Editing a nanobody against a Sulfolobaceae ribonuclease

The nanobody covers a mostly helical surface of a ribonuclease from Sulfolobaceae, where hydrophobic side chains lie among glutamates, lysines and arginines. All structures and effects described here come from computation on the interface, not from experiments.

Target sequence: MECKCLDSDILIDFLRGKEKAVKYIESVRGSSRIVTTVINVFELYYGALKYNKDVEKLDEFLQSVEILPFTVSEAKKAAEIEVDLENRGEVIGLKDVLISSIALNNNCTIVTGNVKHFERIQGVKVENWK

Starting nanobody: QVQLVESGGGLVQAGGSLRLSCVVSGSIPRGPLMGWYRQAPGKQRELVAAIIGGDTLYYVDSVKGRFTISKDNAKKTVYLQMNSLKPEDTADYFCNLWYLKYPELDVWGQGTQVTVSS

Computed backbone of the complex, before any changes:
């Protein structure tokens, strides 16, 4: 079963009931393992707290989502990614590097509207949901 | 053993109303995603309405303003109130319960037919 790792943007729009996010998840829910990362969980809580959104709703939703952790193994992978990017003169935000380390170690495709940021990371599979 | 039983379908004139019910039996993990789907003859099954994240509601554009999805947790029942029905709403309507975290828990009801006459 393929693994689809949902980035924060699709999760946010799904929780808002936006058609494209709902349709994407509908299209893969029967054929794919659907996950997110603890880094994305941080982003969701940060946004909810900063903009006074309903944190309890987010708490409940996240109980029903498979969340991939960031361990020593991911830290090593993230460091390899960062050094490779620096050697190529590329700049990618730290959160995207951390998300990519988790996705790579779990053989997941990252599902995001920000495809260009992840495509620069060697070995990362990326799919646009929009 | 989770089961979904739909009811409330039937024949109705255009402009009329129906309320579909979906009763959930059995024990389920918290946080189900629940929705109503429909399938007209020769068409693919389409999502009509869903309850997302406990209280977020989704509707396909063709039913917005006419259909309302709701739930009654005490009765373990999900409803679809269908108002201002049109002939193009004619289809088999199915209730579905599923999870992001538990893909093996993807449960469908047997369906209930809605026929809207002109």
């Amino acid at each position: 079963m393929e693994c689809k790792c949902l980035d924060s943007d699709i999760l946010i729009d799904f929780l808002r009931g936006k058609e494209k996010a709902v349709k994407y998840i509908e299209s893969v829910r029967g054929s794919s393992r659907i996950v997110t990362t603890v880094i994305n969980v941080f982003e969701l809580y940060y946004g909810a707290l900063k903009y006074n959104k309903d944190v309890e709703k987010l708490d409940e939703f996240l109980q029903s989502v498979e969340i991939l952790p960031f361990t020593v193994s991911e830290a090593k992978k993230a460091a390899e990614i960062e050094v490779d990017l620096e050697n190529r003169g590329e700049v990618i935000g730290l959160k995207d590097v951390l998300i990519s380390s988790i996705a790579l170690n779990n053989n997941c495709t990252i599902v995001t509207g920000n495809v260009k940021h992840f495509e620069r990371i060697q070995g990362v599979k990326v799919e646009n949901w929009k | 053993q989770v089961q979904l039983v739909e009811s409330g379908g039937g024949l109705v004139q255009a402009g009329g109303s129906l309320r579909l019910s979906c009763v959930v039996s059995g024990s389920i993990p918290r946080g189900p995603l629940m929705g109503w789907y429909r399938q007209a003859p020769g068409k693919q099954r389409e999502l009509v309405a869903a309850i997302i994240g406990g209280d977020t509601l989704y509707y396909v554009d063709s039913v917005k303003g006419r259909f309302t999805i709701s739930k009654d947790n005490a009765k373990k029942t999900v409803y679809l109130q269908m108002n201002s029905l049109k002939p193009e709403d004619t289809a088999d309507y199915f209730c579905n319960l599923w999870y992001l975290k538990y893909p093996e828990l993807d449960v469908w009801g047997q369906g209930t037919q809605v026929t809207v006459s002109s």

Numbering is sequential along each chain, with no antibody scheme. On the target, one stretch supplies Phe14, Glu19, Val22, Glu26 and the loop residue Arg29, another runs from Lys57 through Phe61 to Glu66, and a strand adds Ile34. Edits are always in the nanobody, and each design is compared with the template, meaning the best design so far.

The first design is G31K/L100V/K101L. In CDR1, Gly31 only grazes target Ser64. In CDR3, Leu100 rests on target Ile34, Phe61 and Val65, while Lys101 contacts Ser64 and Val65. The combination is predicted to diminish binding sharply. Lys31 gains a salt bridge to target Glu60 and Leu101 shifts to target Glu66, but Val100 does not reach Phe61. That missing hydrophobic contact is a plausible cause, though the three edits cannot be separated here.

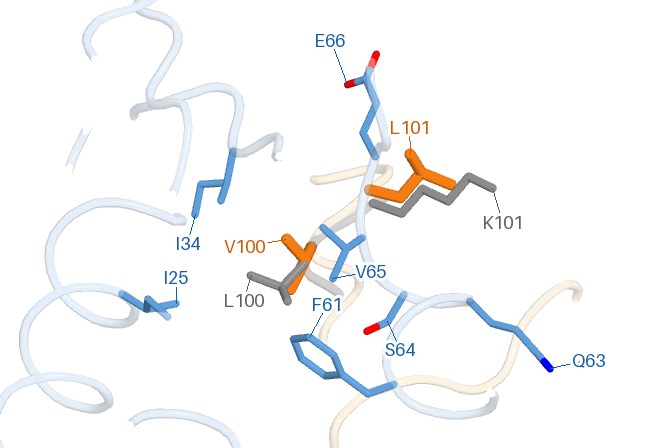
L100V/K101L near target Ile34, Phe61, Ser64 and Glu66, with old side chains gray, new ones orange and target residues blue. Each close-up shows one of several predicted models, with close polar atoms joined by dashes; the text counts only contacts that most of the models share.

Y58W changes a CDR2 tyrosine that lies against target Glu19 and Val22. It is predicted to diminish binding. The tryptophan keeps Val22 but trades Glu19 for Lys23, suggesting that the larger ring fits this helix less well.

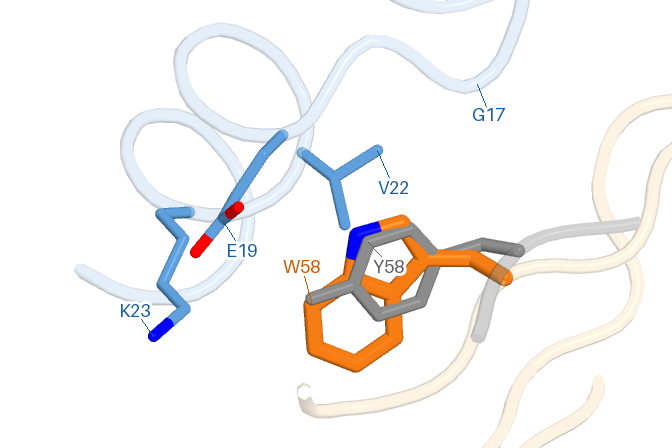
Y58W beside target Glu19, Val22 and Lys23.

Y58Q/L100V/D106E replaces that same tyrosine, the leucine on the hydrophobic patch, and CDR3 Asp106, which forms a salt bridge with target Arg29. Predicted binding is greatly diminished. Glu106 preserves the bridge, but Gln58 touches target Gly17 and Val22 without Glu19, and Val100 loses target Phe61 and Val65. Thinner packing at two sites probably explains the drop.

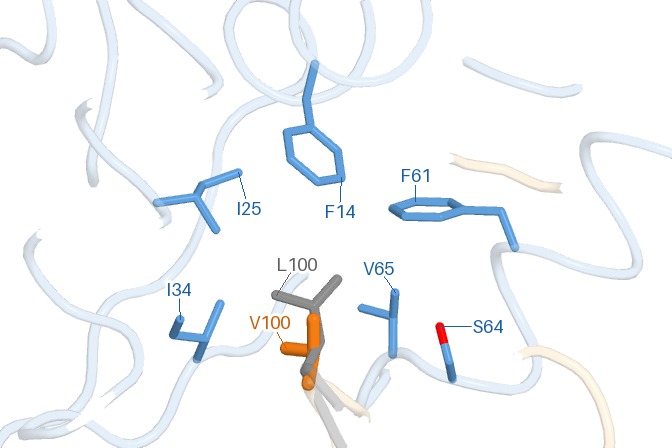
L100V with target Ile34, Phe61, Ser64 and Val65.

In G31R/W98E/D106Y, the edits fall on the glycine near target Ser64, the aspartate paired with target Arg29, and CDR3 Trp98, which covers target Ile25 and Arg29. Together they are expected to diminish binding heavily. Arg31 finds no stable partner, and Tyr106 leans on target Arg29 and Gly30. Glu98 takes over the salt bridge but also sits near target Glu26, so charge repulsion and lost aromatic packing may outweigh it.

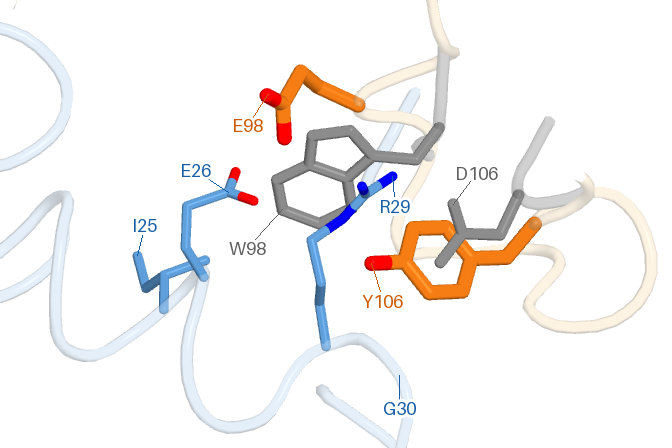
W98E/D106Y around target Ile25, Glu26, Arg29 and Gly30.

Y58K puts a positive charge where the tyrosine meets target Glu19 and Val22. The edit is predicted to diminish binding. Lys58 keeps Val22 and hydrogen-bonds to the backbone of target Gly17, but forms no salt bridge with Glu19. A flexible chain seems a poor substitute for the ring, even with an opposite charge nearby.

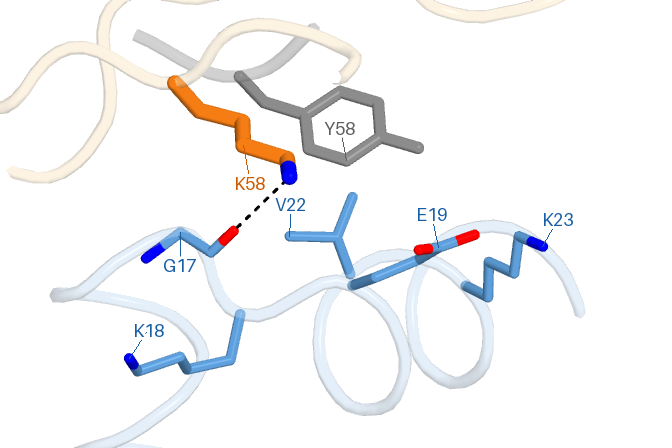
Y58K near target Gly17, Glu19 and Val22.

G31N/Y58R/L100H alters the glycine beside target Ser64, the tyrosine on target Val22 and the leucine on target Phe61. This set is predicted to diminish binding severely. The nanobody can no longer be placed reliably, so there are no new contacts to interpret. A polar histidine on a hydrophobic patch is one possible problem.

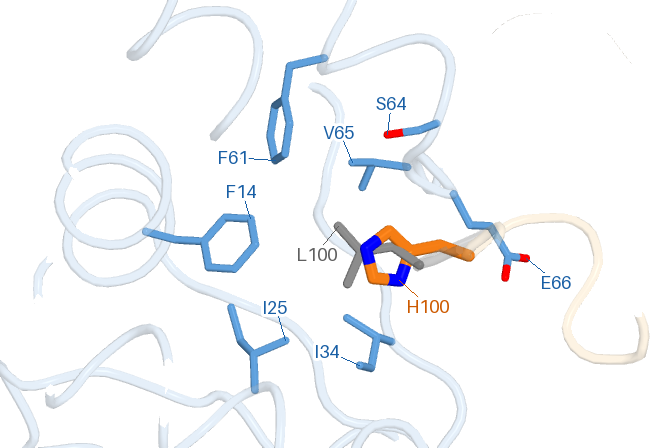
L100H with target Ile34, Phe61 and Val65.

G53S/T56S/L57T lies entirely in CDR2. Gly53 brushes target Lys57, and Leu57 has no lasting contact. Thr56 touches target Arg16 and hydrogen-bonds to Lys57 and the Leu15 backbone. The trio is predicted to boost binding and becomes the template. Ser56 keeps the Leu15 bond, Ser53 and Thr57 make only glancing contacts, and nanobody Ile52 now reaches Leu15. The loop may settle more comfortably, but no single edit can take the credit.

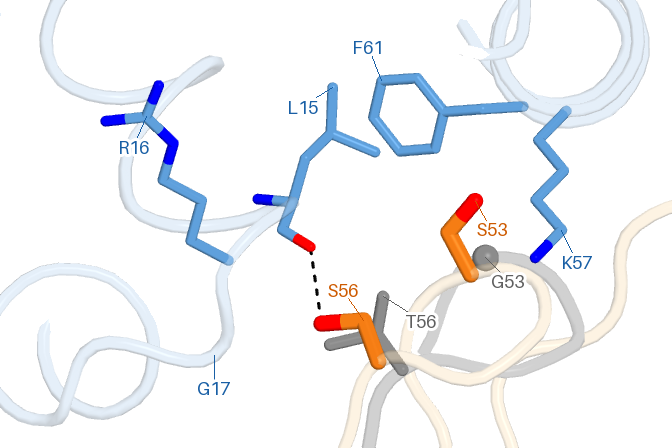
G53S/T56S among target Leu15, Arg16, Lys57 and Phe61.

L33I reshapes a CDR1 side chain that sits on target Phe14. It is predicted to boost binding, so the edit is carried forward. Ile33 still contacts Phe14, while nanobody Ser53 gains packing against target Phe61 and nanobody Ile52 loses target Leu15. Leucine and isoleucine are the same size, so the benefit probably comes from branching closer to the backbone and the local fit that follows.

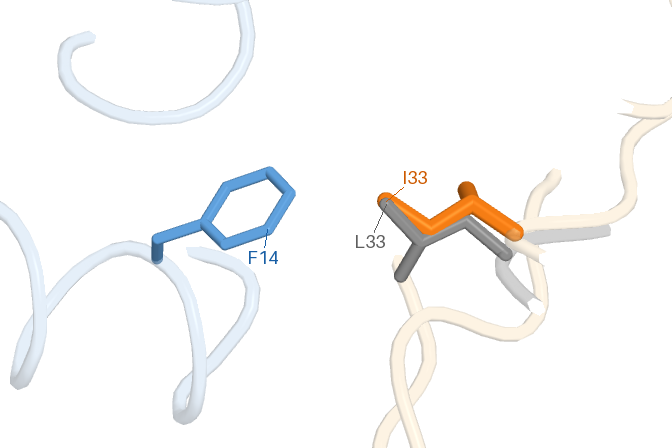
L33I against target Phe14.

L100V on its own shortens the leucine that, in this template, touches target Ile34 and Phe61. Removing that one carbon is predicted to diminish binding greatly. Valine retains only Ile34, which points to reach toward Phe61 as the important feature. This edit may also account for much of the loss in the two earlier designs containing it.

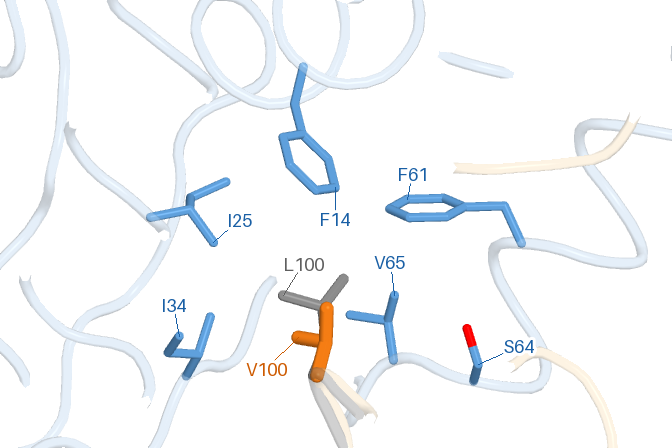
L100V facing target Ile34 and Phe61.

Next is S56Q/Y58V/D106E. In the current template, Ser56 hydrogen-bonds to target Leu15 and Lys57, Tyr58 spans target Gly17, Glu19 and Val22, and Asp106 pairs with target Arg29. Modelled binding is strongly diminished. Gln56 exchanges both bonds for one to the backbone of target Arg16, Val58 loses Glu19, and Glu106 keeps the salt bridge. The CDR2 edits look the likelier culprits, although neither is isolated.

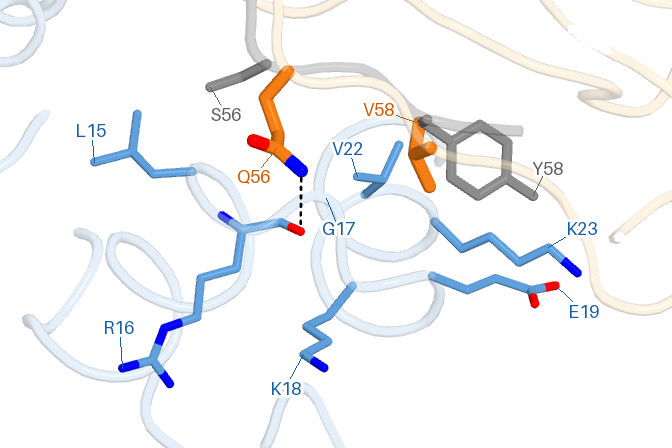
S56Q/Y58V along target Leu15, Arg16, Glu19 and Val22.

W98Y places a smaller aromatic ring where tryptophan contacts target Ile25 and Arg29. It is predicted to leave binding about unchanged, and the template stays as it is. Tyr98 keeps Arg29 and gives up Ile25, while elsewhere nanobody Arg30 meets target Gln63 and nanobody Ser53 bonds to the backbone of target Lys57. Either ring appears adequate against the arginine.

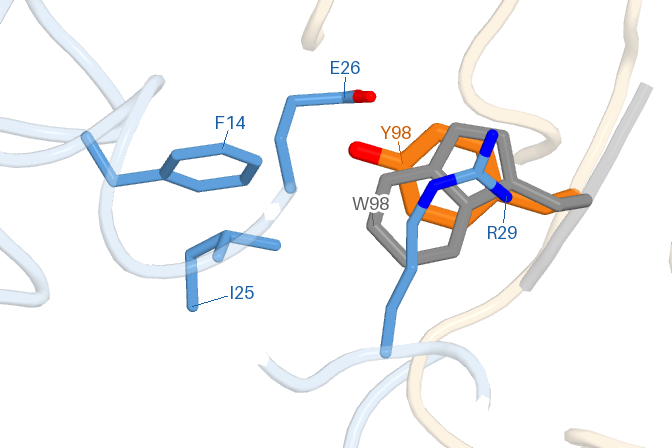
W98Y beside target Ile25, Glu26 and Arg29.

R30S/I52K/W98E changes Arg30, which skims target Gln63, Ile52, which rests on target Phe14, and the tryptophan over target Arg29. The computed effect is to diminish binding drastically. No dependable model of the complex emerges, so any explanation is tentative. A lysine against Phe14 and a glutamate near target Glu26 could both be costly.

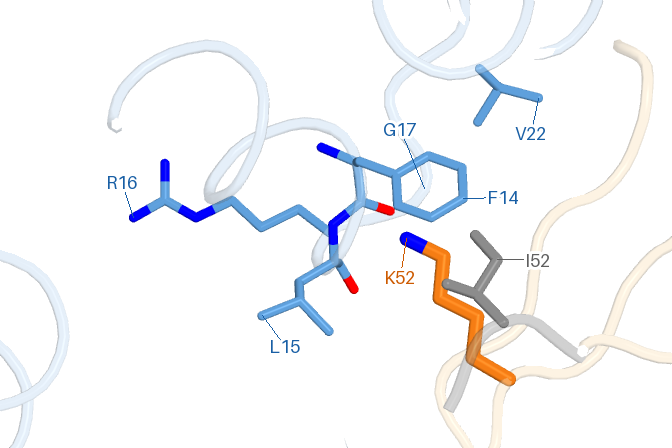
I52K laid onto the template's pose, near target Phe14, Leu15 and Val22.

I52F swaps the isoleucine on target Phe14 for an aromatic residue. This is predicted to diminish binding. Phe52 keeps Phe14 and adds target Val22, so the contacts alone do not explain the result. The ring may be too bulky for the available space.

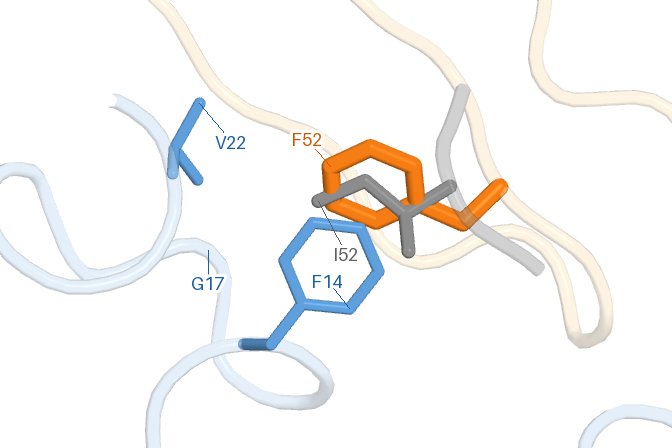
I52F with target Phe14, Gly17 and Val22.

N96Y enlarges a CDR3 asparagine that hydrogen-bonds to target Arg29. Binding is predicted to diminish by a large margin. Tyr96 also bonds to Arg29, and several contacts appear elsewhere, but the nanobody's framework Tyr37 loses its own bond to that arginine. The extra bulk may disturb the polar network around it.

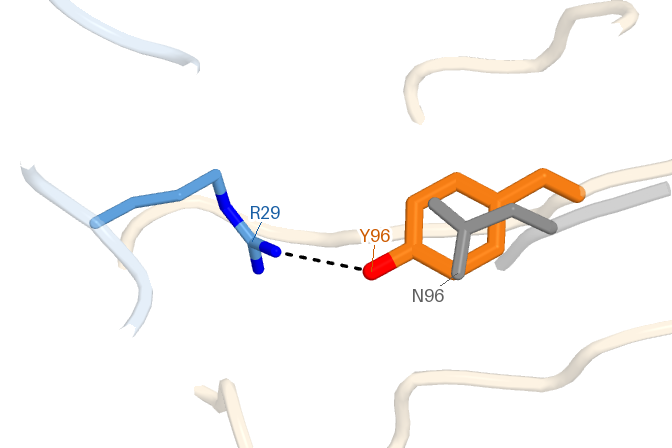
N96Y next to target Arg29.

W98Y/Y102D/L105S revisits the tryptophan on target Ile25 and Arg29 and adds edits at two CDR3 positions with no persistent target contact. The design is predicted to boost binding and becomes the template. Tyr98 lies on Arg29, while Asp102 and Ser105 still have no steady partners. Nanobody Gly31, Ile52 and Ser53 gain contacts with target Ser64, Phe61 and Lys57, respectively, although Asn96 loses its bond to target Arg29 and Leu100 leaves target Ile34. Since W98Y alone is neutral, the gain seems to require one or both of the other edits, perhaps through the shape of the loop.

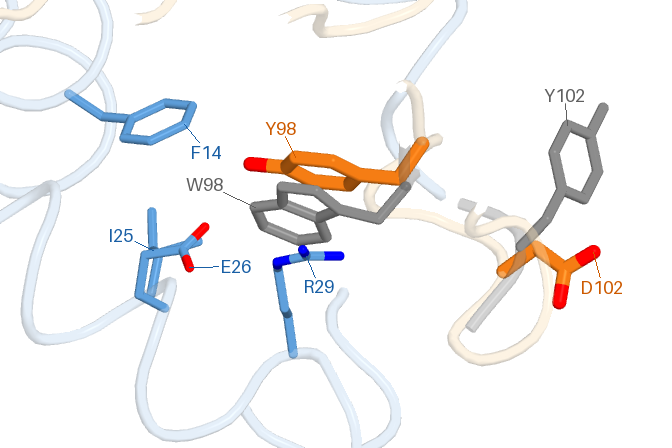
W98Y/Y102D with target Phe14, Ile25, Glu26 and Arg29.

D106L turns the aspartate paired with target Arg29 into a hydrophobic residue of similar shape. The edit is expected to diminish binding. Leu106 makes only faint contact with target Arg29 and Gly30, and hydrogen bonds elsewhere are both gained and lost. The missing salt bridge is the simplest explanation.

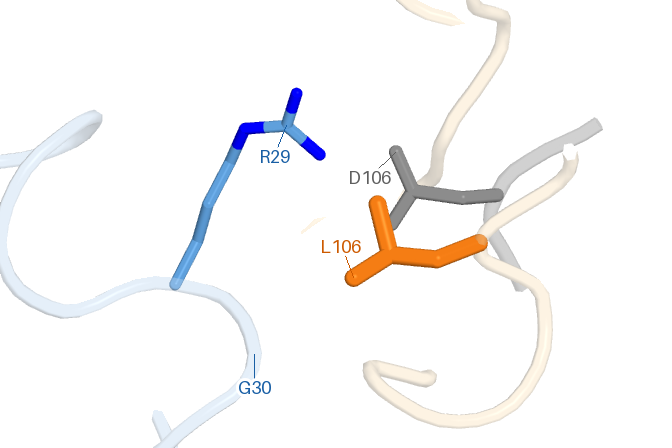
D106L near target Arg29 and Gly30.

In R30F/S53G/G54Q, the old Arg30 lies against target Glu60 and Gln63. Ser53 by now hydrogen-bonds to target Glu60 and the backbones of Lys57 and Phe61, and the backbone of nanobody Gly54 also bonds to Glu60. These edits are predicted to diminish binding steeply. Phe30 keeps both of the arginine's partners and Gln54 rests on Lys57 and Glu60, but the hydrogen bonds from positions 53 and 54 disappear. Losing that cluster is the likely cause, though the edits are tested only together.

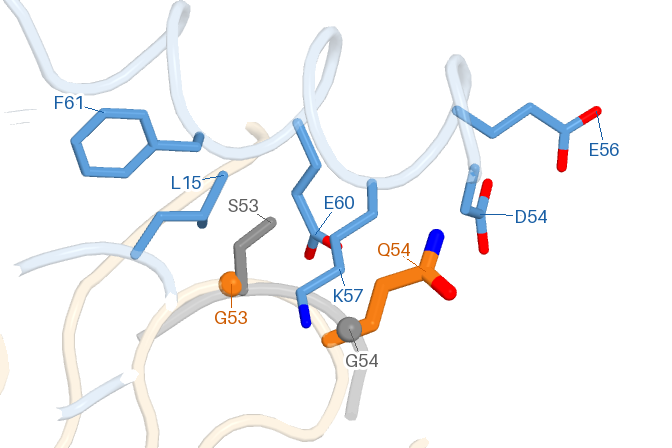
S53G/G54Q facing target Lys57, Glu60 and Phe61.

The best design overall carries L33I/G53S/T56S/L57T/W98Y/Y102D/L105S. Its interface is modelled with confidence, and the edits together are predicted to boost binding greatly over the starting nanobody.

Final sequence: QVQLVESGGGLVQAGGSLRLSCVVSGSIPRGPIMGWYRQAPGKQRELVAAIISGDSTYYVDSVKGRFTISKDNAKKTVYLQMNSLKPEDTADYFCNLYYLKDPESDVWGQGTQVTVSS

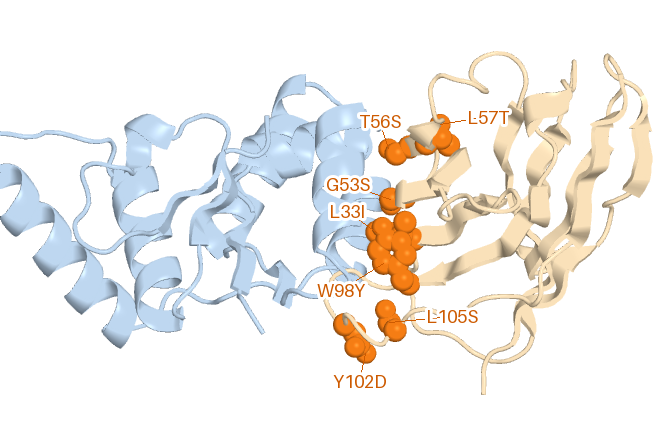
The whole final complex, with the target pale blue, the nanobody pale orange and side chains that differ from the start as orange spheres.

On this target's hydrophobic patch, the predictions favor closely fitted aliphatic side chains: nanobody Ile33 and Ile52 on target Phe14, and nanobody Leu100 reaching target Phe61. In CDR2 they favor Tyr58 across target Glu19 and Val22. They also favor the small residues Ser53, Gly54 and Ser56, which hydrogen-bond around target Leu15, Lys57 and Glu60, although that evidence comes from combined edits. Target Arg29 is best served by nanobody Asp106, tyrosine or tryptophan at 98 and the compact Asn96, alongside the unedited Tyr37. Polar residues at nanobody positions 102 and 105 may help indirectly.

The predictions argue against shortening Leu100, putting an aromatic ring at 52 or 96, replacing Tyr58 or removing the charge at 106. Less directly, they also disfavor lysine at 52 and an acidic residue at 98, close to target Glu26.